# Shaping a nanobody against a transposase domain protein

The surface this nanobody covers is a mostly helical patch on a transposase DDE domain-containing protein from Rhodospirillales, where hydrophobic side chains lie among charged ones. Every structure and outcome here is a computed view of the interface, with no laboratory measurement behind it.

Target: MLVLTRVKIGVGGHPIDDLVSDLFSDKAAAQIIGRDYIQSTRDPFTIRKKMDSLLQVISGYDAPTKKRTVKKLIKHDFITARVVIVNGWVLSETEVTLCTLALTS

Starting nanobody: QVQLQESGGGLVQAGGSLRLSCAASGTIYRIDLGGWYRQAPGKERELVASIFGDDIIDYADSVKGRFTISRDNAKNTVYLQMNSLKPEDTAVYYCAVYVPRRGPDERSGVYWGQGTQVTVSS

Predicted starting complex, target first:
């Protein structure tokens, strides 16, 4: 069972970094998951398009609205069984996409 | 607009080497993701190698240890070094690149080369 650990980190980083910090213990942990997901899926261009789609969905929102929107997308993914397994962890497609975005932030 | 120029294909004997190049030109800020696919007659196109950023590299099991993907950002070029070539490597090889959006008025996109034939004779 995946246990998501949130560590609150102060404001001042890249907006994606703030979202990643809310969901994972640190950016490096998210980057490991993102790297492993890209390699195991062997479909990097589809993943890259999903990264852009997520950025576009939250474009123009302030930080609280971005966080709220991402949480809604994660919930929707679980409700609709849009989940993946990475290194034994069950993650929503939104969460794993955030992990791949951490690789480029 | 982005244009891709593939080069380096051809006919080679088994055990030989080729280096494929994929040079991107046009309105390019940088290549974010590069990859090489191949399609042999009667088979589906398959991912041979990809490089995301500088260090996230993936290879098909059939080419691990023999092929090396690399990128030169100064030249906006992706390379595939193919060593110890085998007849089963015979295929049309396609370059693909992802170019990220630099500003709000630009579009990100995936661009494909036209393909270059690699033929490995026994």
């Amino acid at each position: 069972m995946l246990v998501l650990t949130r560590v609150k980190i102060g404001v001042g980083g890249h907006p994606i970094d703030d979202l990643v910090s809310d969901l994972f213990s640190d950016k490096a942990a998210a980057q490991i998951i993102g790297r492993d997901y890209i390699q195991s899926t062997r479909d990097p261009f589809t993943i890259r398009k999903k990264m852009d789609s997520l950025l576009q969905v939250i474009s123009g929102y302030d930080a609280p609205t971005k966080k709220r929107t991402v949480k809604k997308l994660i919930k929707h993914d679980f409700i609709t069984a849009r989940v993946v397994i990475v290194n034994g962890w069950v993650l929503s497609e939104t969460e794993v996409t955030l992990c791949t975005l951490a690789l480029t932030s | 607009q982005v244009q891709l120029q593939e080069s380096g294909g051809g006919l080679v004997q088994a055990g030989g080497s080729l280096r494929l190049s994929c040079a991107a030109s046009g309105t390019i800020y940088r290549i974010d993701l590069g990859g090489w696919y191949r399609q042999a007659p009667g088979k589906e196109r398959e991912l041979v190698a990809s490089i995301f950023g500088d260090d996230i590299i993936d290879y098909a099991d059939s080419v691990k240890g023999r092929f090396t993907i690399s990128r030169d950002n100064a030249k906006n070029t992706v390379y595939l070094q193919m060593n110890s070539l085998k007849p089963e490597d015979t295929a049309v090889y396609y370059c693909a690149v992802y170019v990220p959006r630099r500003g709000p008025d630009e579009r990100s996109g995936v661009y494909w080369g036209q393909g270059t034939q690699v033929t490995v004779s026994s």

Numbering runs sequentially along each chain, not by an antibody scheme. Initially, the binder's L33 (CDR1), Y37 (framework), and A96, Y98 and V110 (CDR3) surround target F45. In CDR2, F52 lies against target I38, R48, M51 and T104. Binder D32, D55 and D58 form salt bridges with target R48, R35 and R42, respectively.

All replacements are in the binder. Each mutant is built from and compared with the baseline, the best design so far.

## Mutant 1

L33Y + D55E + V110M is predicted to bind far worse. L33 and V110 both contact target F45, so larger side chains may crowd it, while glutamate lengthens the acid paired with target R35. No reliable pose emerges to test either explanation.

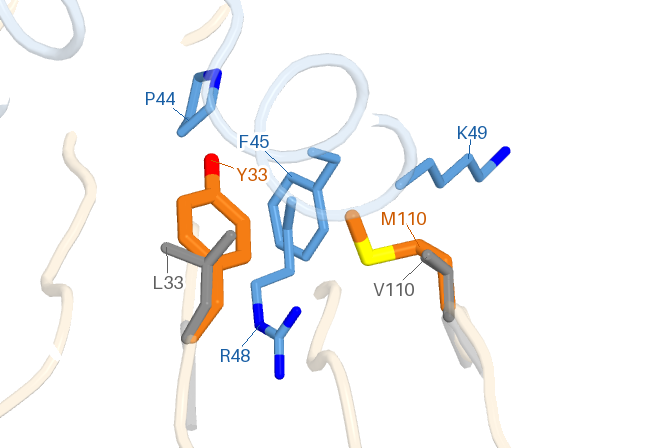
L33Y and V110M overlaid on the baseline pose near target P44, F45 and R48, with old side chains gray, new ones orange and target residues blue. Throughout, dashed lines are the polar contacts of just the one model drawn; the text counts only contacts that most of the models share.

## Mutant 2

With D32N + D55N + Y98L, computed binding drops sharply, and the binder's placement becomes uncertain. The asparagines remove the charges paired with target R48 and R35, while leucine lacks Y98's ring against target F45 and its hydrogen bond to target D52. Any of these losses could matter.

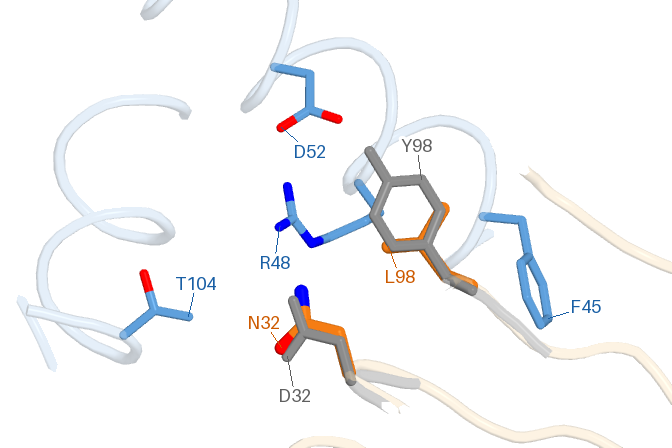
Y98L and D32N on the baseline pose, beside target F45, R48 and D52.

## Mutant 3

F52T + D58Y + V97F makes predicted binding much worse, leaving no dependable pose. Threonine probably cannot cover F52's hydrophobic patch, and tyrosine gives up the salt bridge to target R42. Phenylalanine adds bulk where V97 only grazes target F45.

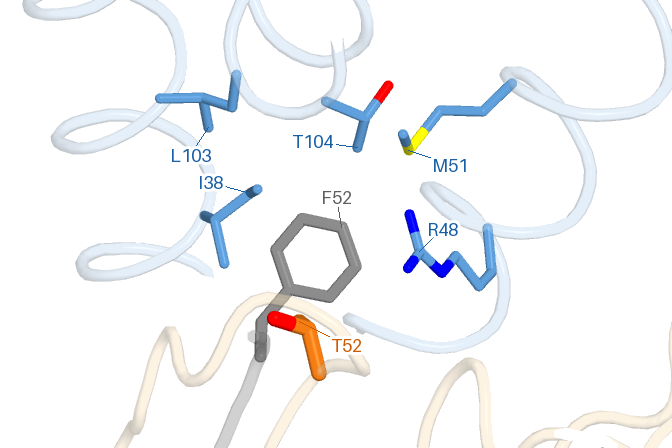
F52T among target I38, R48, M51 and T104.

## Mutant 4

I56V + D58F leaves computed binding about the same and is not kept. Position 56 retains target I38 and trades target L103 for R35 and Q39. F58 rests against target T41 and R42, while R42 loses its salt bridge and its hydrogen bond to the binder's L47 backbone. Gains and losses may cancel.

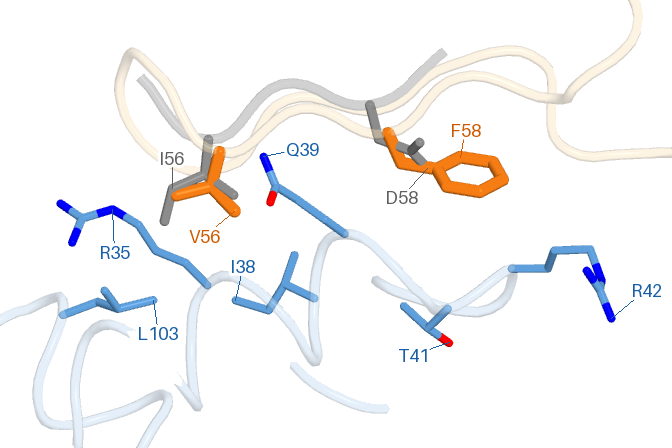
I56V and D58F with target I38, Q39, T41 and R42.

## Mutant 5

Computed binding falls steeply for L33Y + F52G + V110T. Glycine deletes the ring lying against target I38 and M51, and the other replacements alter two neighbors of target F45. Lost hydrophobic packing is plausible, though the new arrangement is unresolved.

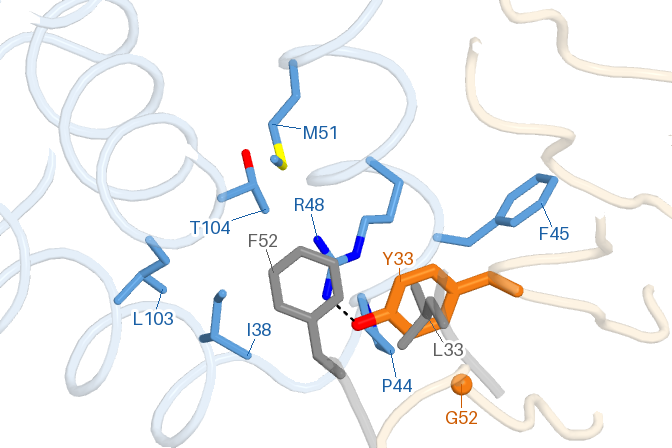
L33Y and F52G near target I38, F45 and M51.

## Mutant 6

D32S + L33A + Y98V is predicted to bind much worse, without a settled pose. All three original residues contact target R48, and L33 and Y98 also meet target F45. Shrinking them together probably leaves both poorly covered.

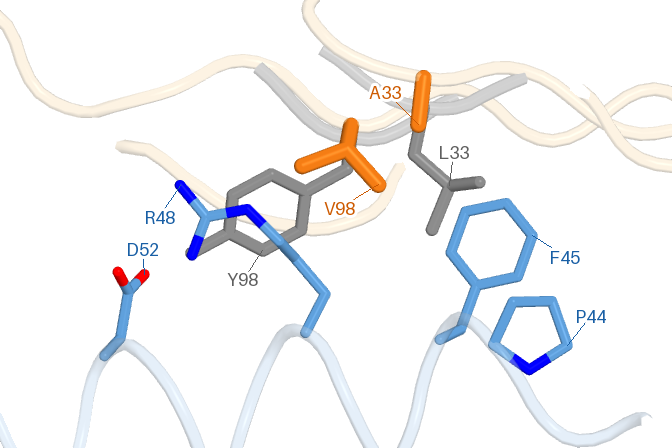
Y98V and L33A on the baseline pose around target F45 and R48.

## Mutant 7

For L33Y + V97Q + Y98D, computed binding goes far down and no credible complex forms. All three positions border target F45 and become more polar. Aspartate also puts a negative charge where Y98 meets target D52, which may cause repulsion.

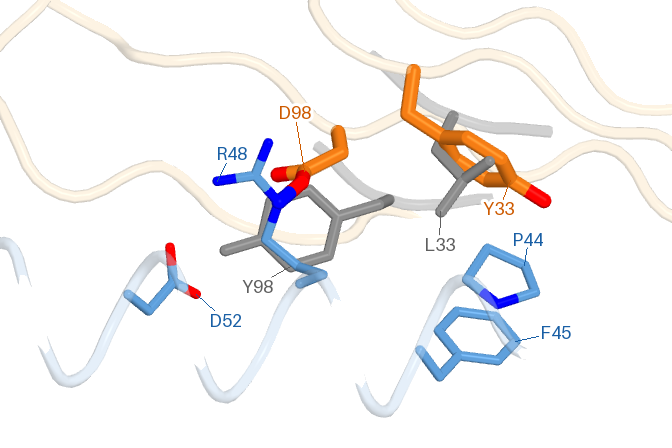
Y98D and L33Y beside target F45, R48 and D52.

## Mutant 8

Y98F + V110T is predicted to bind about as well as the baseline, which stays. F98 loses the hydrogen bond to target D52 but still lies against target F45, R48 and D52, and T110 retains the F45 contact. This suggests that the ring at 98 matters more than its hydroxyl.

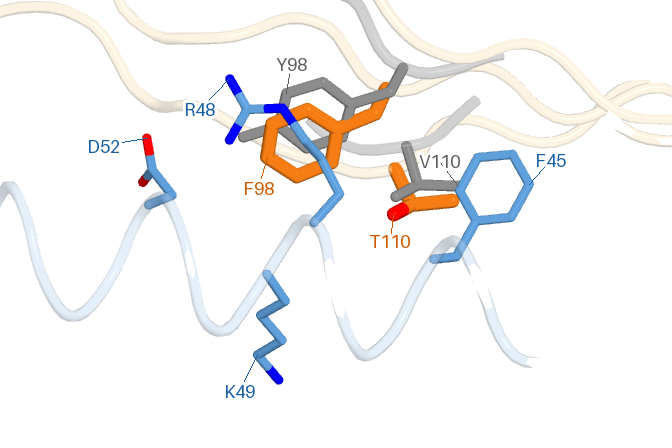
Y98F and V110T with target F45, R48 and D52.

## Mutant 9

G34S + D54N + D58F is predicted to bind better and becomes the baseline. F58 exchanges a salt bridge for packing across target T41 and R42, and binder I56 gains contact with target Q39. Position 34 still only brushes target F45, and 54 has no steady partner.

Meanwhile, binder L47 and I57 lose backbone hydrogen bonds to the target, and F52 leaves target R48. The contacts do not clearly explain the gain, especially as D58F also appears in the neutral mutant 4.

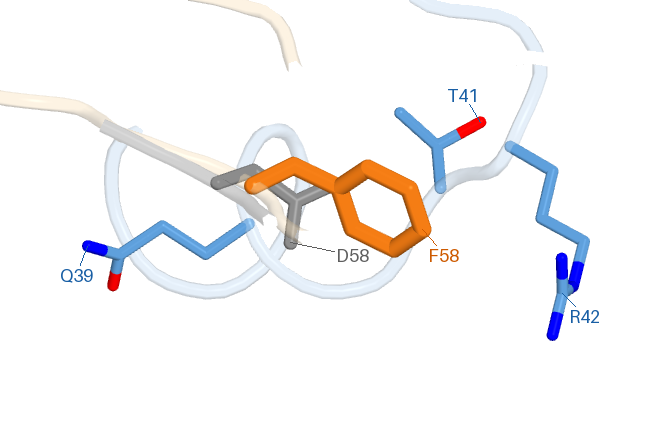
D58F beside target Q39, T41 and R42.

## Mutant 10

S34R + I56G + R101K sends computed binding sharply down, with no trustworthy pose. Glycine removes I56's contacts with target R35, I38, Q39 and L103, and arginine may be too large beside target F45. R101 has only marginal contacts to lose.

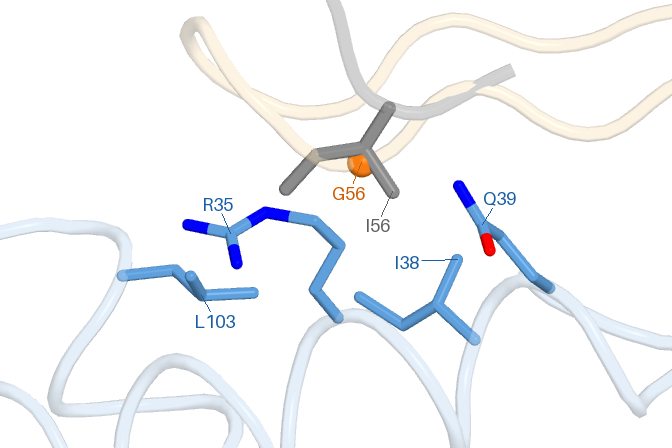
I56G among target R35, I38, Q39 and L103.

## Mutant 11

With L33W + S50N + F58A, the nanobody is predicted to bind far worse and cannot be placed reliably. The larger residues at 33 and 50 may crowd target P44, while alanine removes the ring against target T41 and R42.

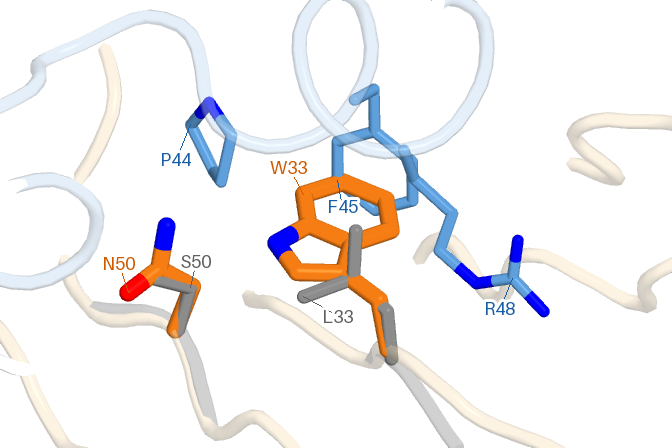
L33W and S50N on the baseline pose near target P44, F45 and R48.

## Mutant 12

F58D + S108N lowers computed binding. D58 recovers its salbridge-forming role at target R42, which also pairs with binder D61 but sits near the like-charged binder K64. Packing by F58 disappears, along with some by binder L47, F52 and I56. Since position 108 still only skims target D52, lost packing seems the likelier cause.

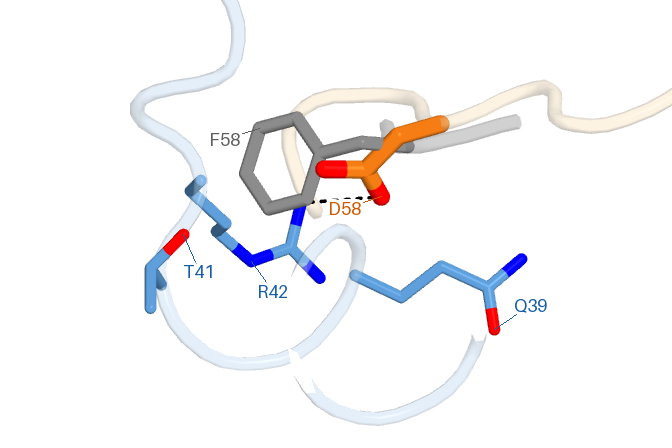
F58D with target Q39, T41 and R42.

## Mutant 13

S50K + Y98F + R101Q is predicted to bind much worse, leaving the pose undetermined. Y98F is tolerated in mutant 8, so suspicion falls on its companions, particularly the long, charged lysine replacing a small serine beside target P44.

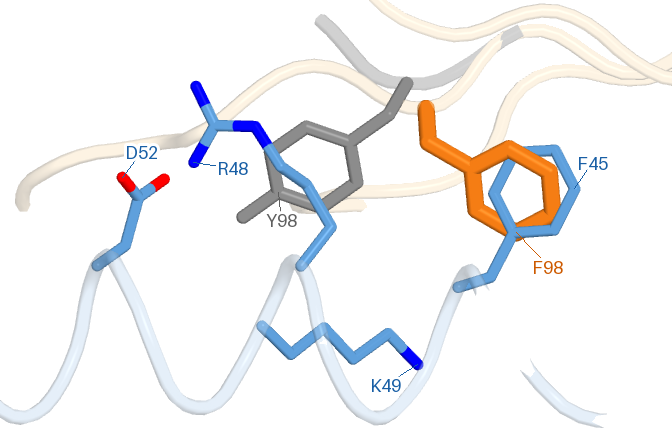
Y98F on the baseline pose against target F45, R48, K49 and D52.

## Mutant 14

Computed binding plunges with S34N + Y98T, and no clear complex emerges. Threonine probably cannot span target F45, R48, K49 and D52 as Y98 does. Asparagine may also fit poorly next to F45.

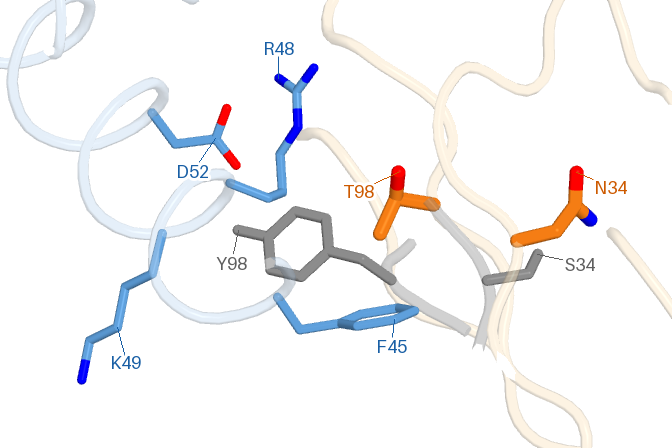
Y98T and S34N near target F45, R48 and D52.

## Mutant 15

G35P + Y98D + S108N gives far worse predicted binding and no reliable placement. An acid again replaces the ring beside target D52, and proline may distort the binder's backbone near target F45. Their effects cannot be separated.

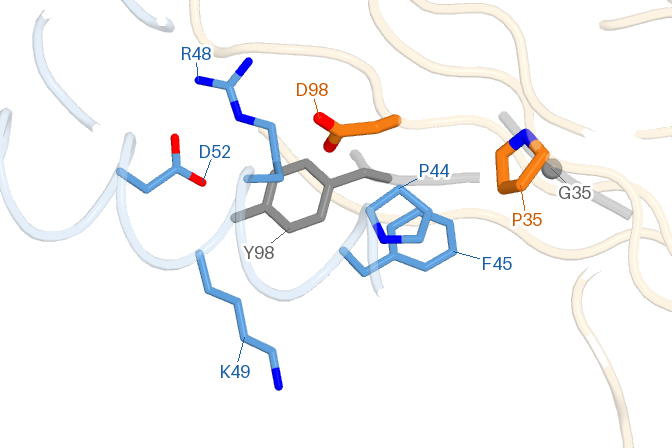
Y98D and G35P beside target P44, F45 and D52.

## Mutant 16

With R101L + R107E + V110T, computed binding goes up, and all three replacements enter the baseline. Whereas R101 only grazes target D52 and Q56, L101 settles against both and hydrogen-bonds to D52 through its backbone. Neighboring binder P100 gains contact with target R48. T110 keeps target F45 and E107 has no steady partner, so a better seated CDR3 around 101 is a plausible explanation.

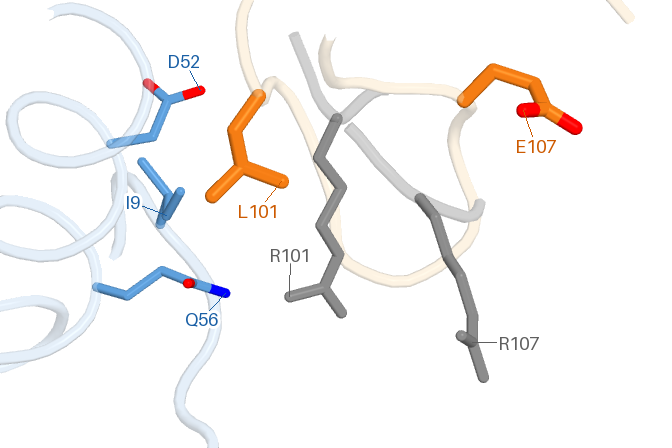
R101L and R107E with target I9, D52 and Q56.

## Mutant 17

I56V + F58K + Y98F is predicted to bind worse. V56 loses target L103, F98 loses the hydrogen bond to target D52, and binder L47 leaves target R42. New hydrogen bonds, from K58 to the backbone of target Q39 and T41 and from binder Y37 to target D43, apparently do not compensate. The other two replacements occur in neutral mutants, so lysine near the target's arginines is a reasonable suspect.

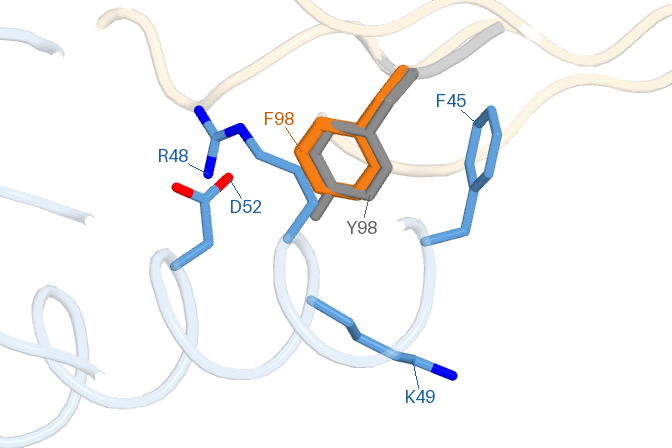
Y98F beside target F45, R48, K49 and D52.

## Mutant 18

S50D + I57V + Y98D causes a large fall in computed binding, with the pose unresolved. Losing Y98's ring is again a likely cause, although a new charge beside target P44 may contribute. I57 has only a glancing contact with target Q39 to lose.

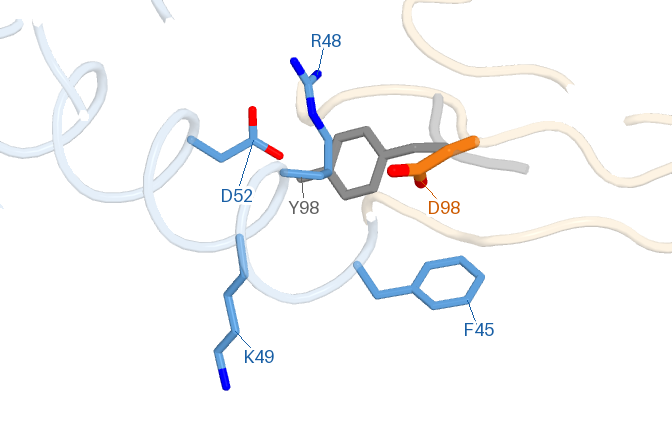
Y98D near target F45, R48, K49 and D52.

## Mutant 19

G53S + I56V is predicted to bind better and is carried forward. The pose shifts: V56 keeps only target L103, binder N54 hydrogen-bonds to the L103 backbone, and binder F52 trades L103 for target P44. Binder D55 loses its salt bridge to target R35, and binder D32 leaves target R48 and lies near the like-charged target D52. S53 has no steady target contact, so it may act through loop shape, but the contacts alone do not explain the gain.

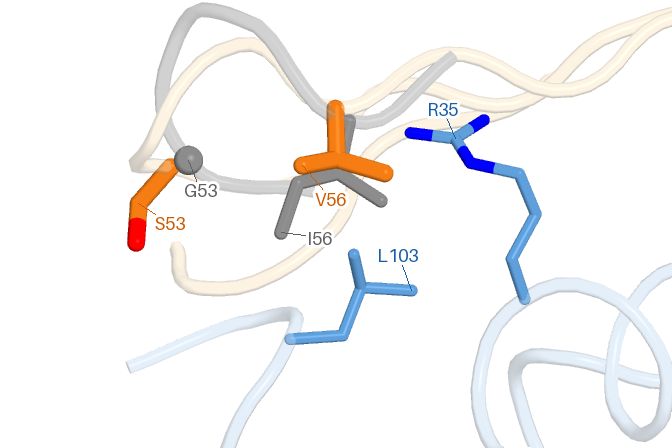
I56V and G53S near target R35 and L103, with the old binder laid onto the new pose.

## What this target wants

Mutant 19 is the best design overall, with a confidently modelled interface and far better predicted binding than the start. It carries G34S + G53S + D54N + I56V + D58F + R101L + R107E + V110T.

Final nanobody: QVQLQESGGGLVQAGGSLRLSCAASGTIYRIDLSGWYRQAPGKERELVASIFSNDVIFYADSVKGRFTISRDNAKNTVYLQMNSLKPEDTAVYYCAVYVPLRGPDEESGTYWGQGTQVTVSS

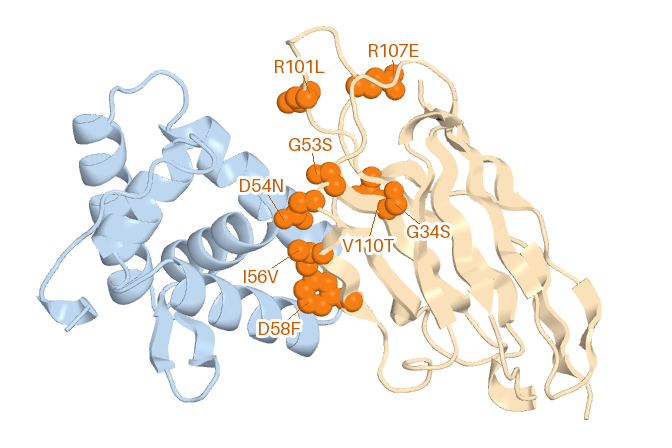
The final complex, with the target pale blue, the binder pale orange and side chains that differ from the start as orange spheres.

The predictions favor a snug enclosure of target F45 by binder L33, Y37, A96, Y98 and T110. They support keeping leucine at 33 and an aromatic ring at 98, while 110 accepts valine or threonine.

In CDR2, they favor hydrophobic coverage: F52 against target I38, P44, M51 and T104, an aliphatic residue at 56 against target L103, and F58, which ends up against target R35, I38 and Q39. Binder N54 and the backbone of Y59 add hydrogen bonds. The starting salt bridges appear dispensable, since none survives.

The predictions disfavor mutants that strip the rings from 52 or 98, put aromatic bulk at 33, or place long or charged residues at 34 or 50. Every mutant combines replacements, so these preferences for individual positions remain inferences.